Designing an antibody against an EF-Tu/IF-2/RF-3 family GTPase

A surface that mixes hydrophobic and charged side chains sets a binder two tasks: it must cover the nonpolar groups, and it must compensate any charge that it takes out of water. The site considered here, on an EF-Tu/IF-2/RF-3 family GTPase from Gammaproteobacteria, is such a surface, formed by β-strands and an adjoining loop. The binder is an antibody Fv.

Target sequence: IPEPERAIDKPFLMPVEDVFSISGRGTVVTGRIERGVIKVGDEIEIVGIRPVQKTTVTGVEMFRKLLDQGQAGDNAGLLLRGTKLD

Starting design: VH: QVQLQETGGGLVQPGGSMKISCVTSGFLFKNLTSSWVRQSPGKGLEWVAEILIKLQGYTTYYAPSVKGRFTVSRDDSQNMVYLQMNNLRAEDTGIYYCAQYPLFSRGMEYWGQGTTVTVSS VL: DIVLTQTPLTLPVSPGQRATISCRASQSLLYNSYNALNWYQQKPGQPPKLLVHAASNLESGVPARFSGSGSGTDFTLTIHPVEPEDFATYYCQQSLDYPWTFGGGTKLEIK

All structures and changes in binding described here are computed predictions, not laboratory measurements. Residues are numbered sequentially along each chain.

In the starting design, which serves as the first lead, heavy-chain Phe104 of CDR-H3 lies among target Val28, Val60, Leu78 and Leu79. Heavy-chain Arg106 pairs with target Glu61, CDR-H1 covers target Phe20, and CDR-L1 meets the target loop at Lys65 and Leu66.

The first design carries light-chain A36Y/H53E, and predicted affinity rises sharply. In CDR-L1, alanine makes no lasting contact, whereas tyrosine lies against target Lys65 and hydrogen-bonds to the Leu66 backbone. In the framework, glutamate replaces histidine's hydrogen bond to target Arg25 with a salt bridge. Either mutation could explain the gain, and both pass into the current lead.

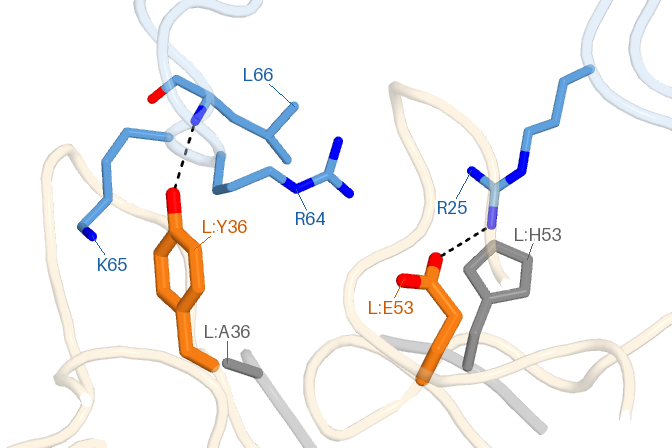
Light-chain A36Y/H53E, with old side chains in gray, new ones in orange, and target Arg25, Lys65 and Leu66 in blue. Only one of the repeated predictions is pictured each time, with dashes for its possible hydrogen bonds; the description keeps to bonds found in a majority of the models.

With heavy-chain R106S, the modelled interaction gets much weaker. Besides its salt bridge to target Glu61, the arginine hydrogen-bonds to the backbone of target Arg64 and touches Leu66. Serine keeps none of these contacts, which apparently outweigh any repulsion from the nearby positive charge of target Arg64.

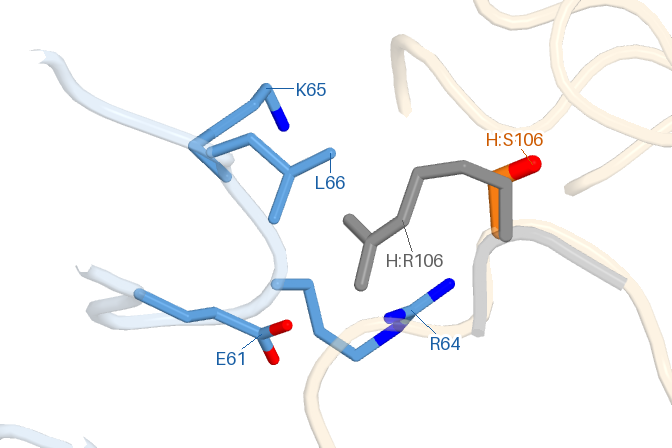
Heavy-chain R106S beside target Glu61, Arg64 and Leu66.

Heavy-chain L28V/R106A lowers predicted affinity steeply. Valine in CDR-H1 loses leucine's contact with target Phe20, and alanine only grazes target Arg64. Given the previous design, the missing arginine is probably explanation enough, and the valine cannot be judged separately.

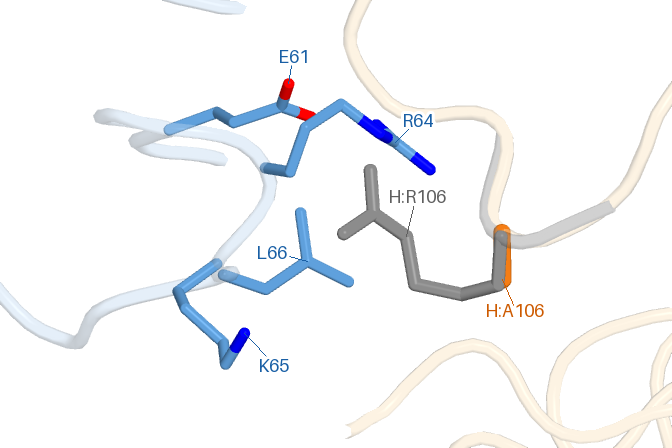
Heavy-chain R106A with target Glu61, Arg64 and Leu66.

Heavy-chain Q56N shortens a CDR-H2 side chain by one methylene group, and predicted affinity rises. Both amides rest against target Phe63, while elsewhere light-chain Glu59 loses its salt bridge to target Arg25, so the contacts do not explain the gain. This design becomes the current lead.

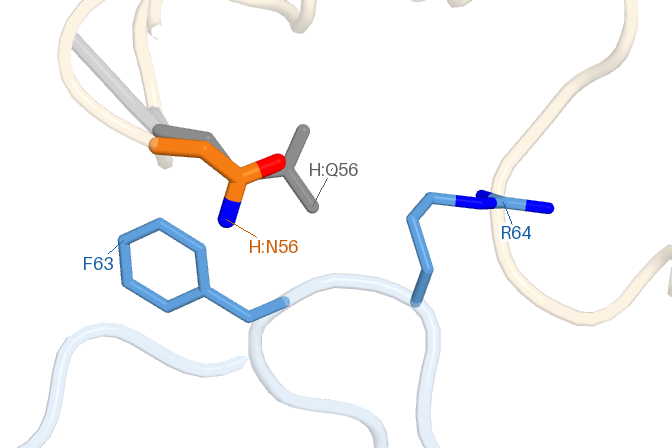
Heavy-chain Q56N near target Phe63 and Arg64.

Heavy-chain L55W/L103Y makes the modelled interaction far weaker. In CDR-H2, tryptophan reaches target Glu17 but gives up leucine's contact with Ala76. In CDR-H3, tyrosine keeps target Phe20 and Glu61 and adds Val28 and Gly77. Meanwhile heavy-chain Leu52 and Asn56 lose touch with target Phe63, suggesting that one or both rings displace their neighbours.

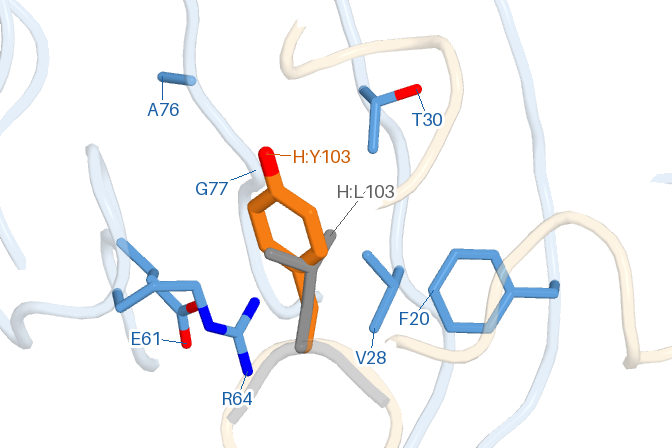
Heavy-chain L103Y among target Phe20, Val28, Glu61 and Gly77.

For heavy-chain L55Y/N56S, predicted affinity falls. Tyrosine adds hydrogen bonds to the target backbone at Asn75, Ala76 and Gly77, but serine scarcely reaches target Phe63, on which asparagine rests. The cost could lie with either mutation. New hydrogen bonds need not bring a net gain, since their partners must first give up water.

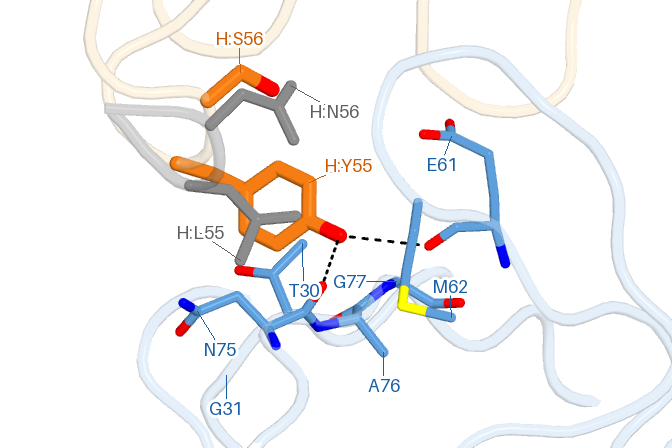
Heavy-chain L55Y/N56S with target Thr30, Asn75, Ala76 and Gly77.

Light-chain Y34R/E53H produces a large fall in predicted affinity. Arginine in CDR-L1 still touches target Leu66, though it is probably a poorer partner for leucine than an aromatic ring is. The restored histidine loses the salt bridge to target Arg25 and finds no stable contact in its place. Both mutations may contribute.

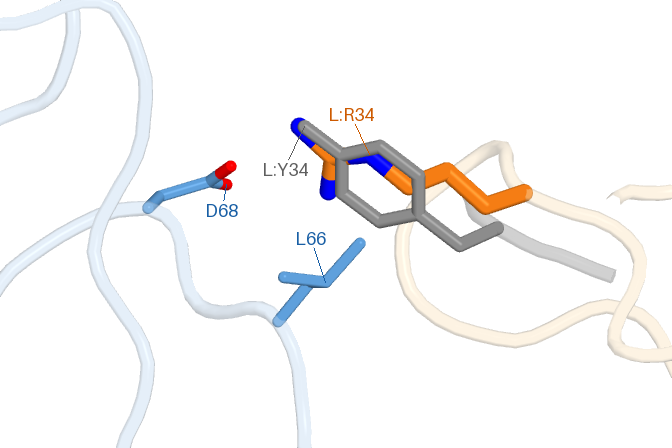
Light-chain Y34R beside target Leu66 and Asp68.

Light-chain Y36P leaves predicted affinity about the same. Proline loses the tyrosine's contacts with the target loop, but light-chain Tyr34 now hydrogen-bonds to the backbone of target Leu66, and light-chain Asp97 pairs with target Lys65. These neighbours appear to compensate. The current lead keeps its tyrosine, although the model does not require it.

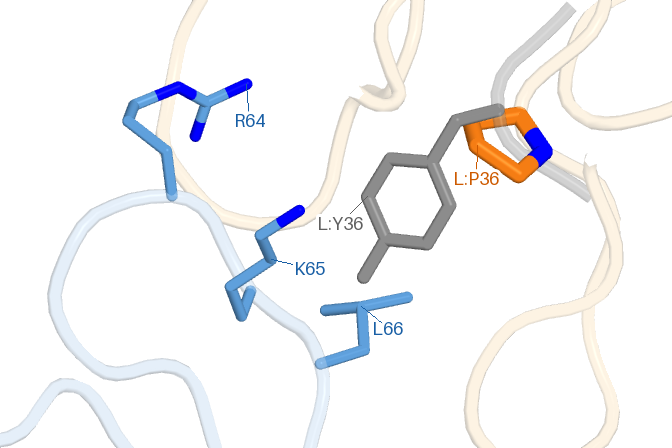
Light-chain Y36P with target Arg64, Lys65 and Leu66.

After heavy-chain L28N, the modelled interaction is essentially unchanged. Leucine lies against target Phe20 and asparagine only brushes it, so this contact seems to contribute little. The mutation is not carried forward.

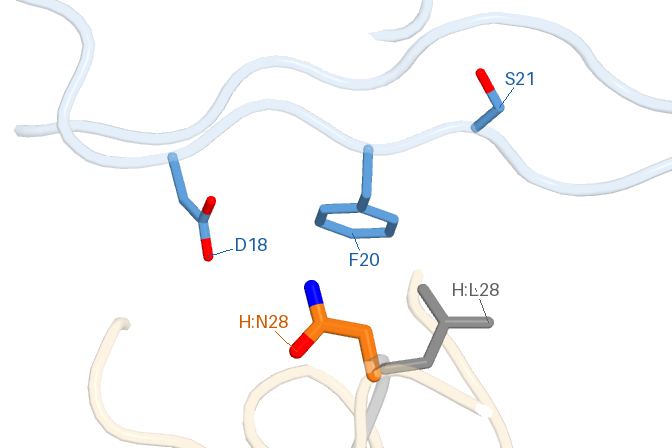
Heavy-chain L28N near target Asp18, Phe20 and Ser21.

With heavy-chain N31I, the modelled interaction gets stronger. This CDR-H1 position gives up a hydrogen bond to target Asp18, keeps its contact with Phe20 and gains one with Ile22. Heavy-chain Lys30 also settles against target Phe20, while heavy-chain Leu103 shifts from that ring to target Val28. A nonpolar side chain probably suits this hydrophobic patch better than an amide does. The design becomes the current lead.

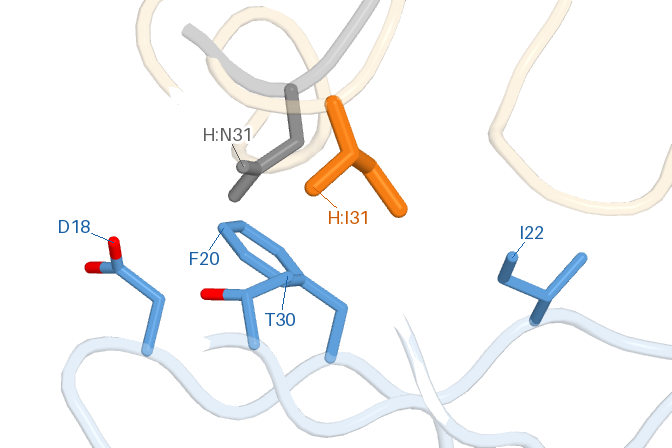
Heavy-chain N31I beside target Asp18, Phe20 and Ile22.

Heavy-chain Y101S/L103T shrinks two CDR-H3 side chains, and predicted affinity falls sharply. Serine hydrogen-bonds to target Arg64 where tyrosine lay against it. Threonine loses leucine's contact with target Val28 and only skims Glu61. Between them, heavy-chain Pro102 loses its hold on target Ile22 and Arg64. The loop seems less well seated, despite a new salt bridge from heavy-chain Glu50 to target Arg64.

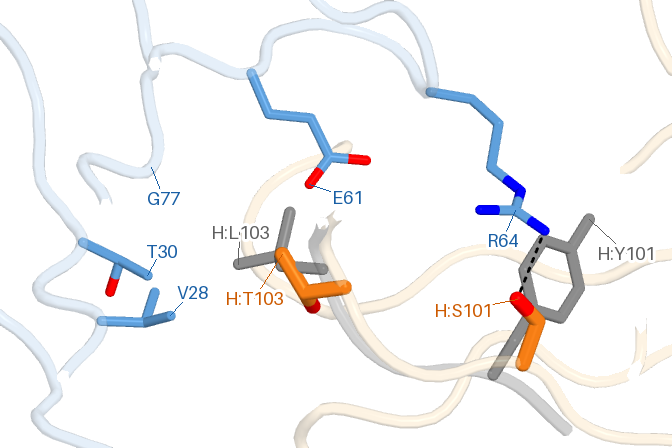
Heavy-chain Y101S/L103T with target Val28, Glu61 and Arg64.

Heavy-chain L103F/R106I greatly weakens the modelled interaction. Phenylalanine extends leucine's contacts to target Thr30 and Gly77. Isoleucine still touches target Leu66 but cannot reproduce arginine's bonds to Glu61 and the Arg64 backbone. As with serine and alanine at this position, the lost polar contacts are a likely cause, though the phenylalanine may add to the cost.

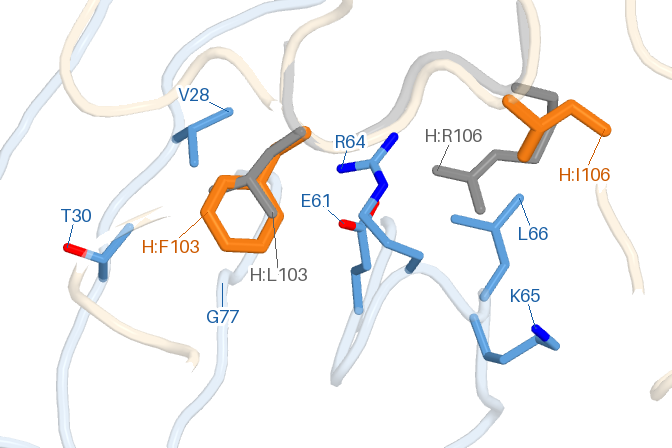
Heavy-chain L103F/R106I among target Val28, Thr30, Glu61, Arg64 and Leu66.

When heavy-chain N56Y is introduced, predicted affinity falls. Tyrosine keeps the contact with target Phe63, adds Met62 and hydrogen-bonds to both the side chain and backbone of Glu61. However, heavy-chain Arg106 loses its salt bridge to that same glutamate. The new residue may be competing for a partner that is already well served.

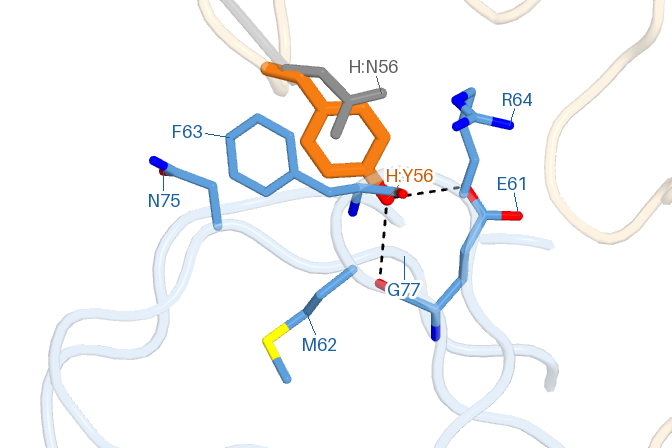
Heavy-chain N56Y beside target Glu61, Met62 and Phe63.

Combining heavy-chain F104L with light-chain Y31F makes the modelled interaction much weaker. Leucine occupies the same hydrophobic patch as the ring it replaces, but loses target Leu66 and Gly77 and a backbone hydrogen bond to target Arg25. In the light chain, phenylalanine preserves tyrosine's contact with target Lys65. The heavy-chain mutation is therefore the likelier cause, although neither is tested alone.

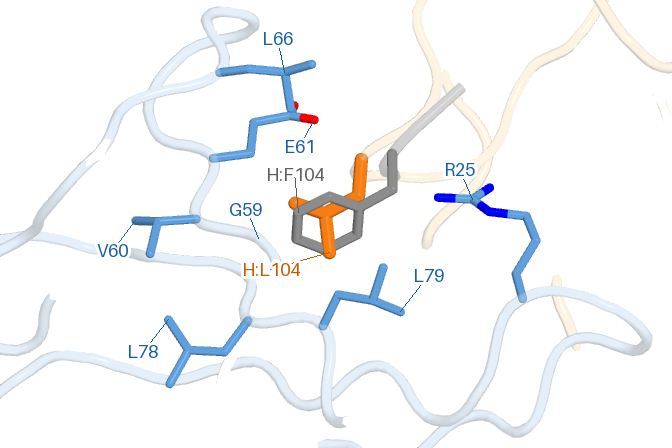
Heavy-chain F104L among target Arg25, Val60, Leu66, Leu78 and Leu79.

Heavy-chain L55I has no appreciable effect on predicted affinity. Isoleucine retains target Thr30 and Ala76 while losing Asn75, so a change of branching appears to be tolerated. The current lead stays as it is.

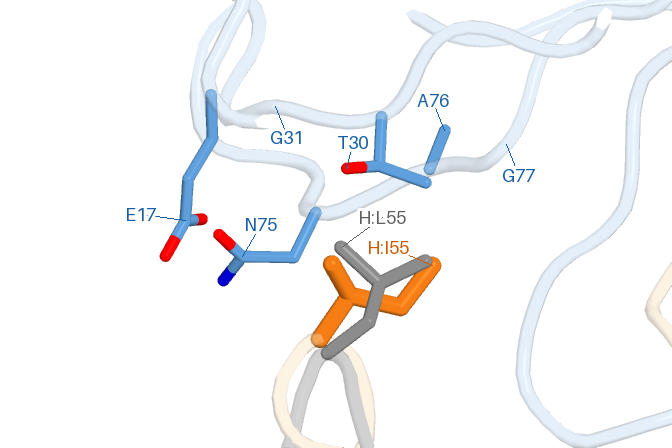
Heavy-chain L55I near target Thr30, Asn75 and Ala76.

With heavy-chain L55T, predicted affinity holds steady. Threonine retains target Asn75 and Ala76 while losing Thr30, which suggests that this position needs neither leucine's exact shape nor its full hydrophobicity. The mutation is not adopted.

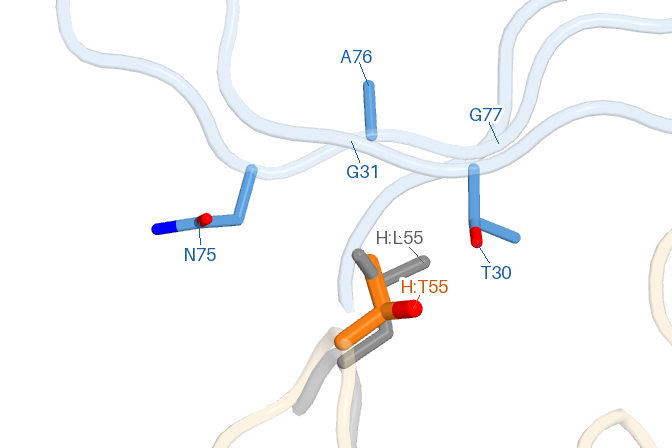
Heavy-chain L55T near target Thr30, Asn75 and Ala76.

The best design overall combines heavy-chain N31I/Q56N with light-chain A36Y/H53E. Its interface is modelled with confidence, and its predicted affinity is far above that of the starting design.

Final design: VH: QVQLQETGGGLVQPGGSMKISCVTSGFLFKILTSSWVRQSPGKGLEWVAEILIKLNGYTTYYAPSVKGRFTVSRDDSQNMVYLQMNNLRAEDTGIYYCAQYPLFSRGMEYWGQGTTVTVSS VL: DIVLTQTPLTLPVSPGQRATISCRASQSLLYNSYNYLNWYQQKPGQPPKLLVEAASNLESGVPARFSGSGSGTDFTLTIHPVEPEDFATYYCQQSLDYPWTFGGGTKLEIK

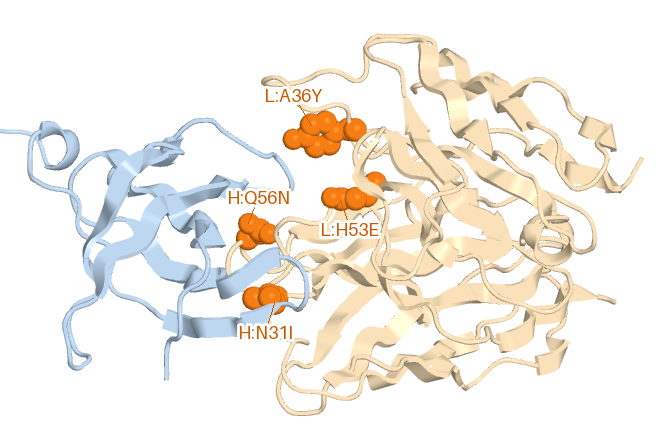
The final complex, with the target in pale blue, the binder in pale orange and the side chains that differ from the start as orange spheres.

Against this target, the predictions favor an interface built around CDR-H3. The clearest requirement is arginine at heavy-chain 106, paired with target Glu61. Evidence from double mutants also supports keeping phenylalanine at heavy-chain 104 over the hydrophobic strands, with leucine at 103 and tyrosine at 101. Around this core, single mutations favor nonpolar isoleucine at heavy-chain 31, against target Phe20 and Ile22, and the short amide of asparagine at heavy-chain 56, beside target Phe63. Glutamate at light-chain 53, facing target Arg25, and tyrosine at light-chain 34, on target Leu66, also appear useful, though neither effect is isolated.

Heavy-chain 28 and 55 and light-chain 36 accept some substitutions with little predicted change. The predictions argue against removing the CDR-H3 arginine, competing for its glutamate partner or trimming that loop's large side chains. They also suggest caution with aromatic rings at heavy-chain 55, 56 and 103, since every design that places one there gains local contacts yet loses predicted affinity.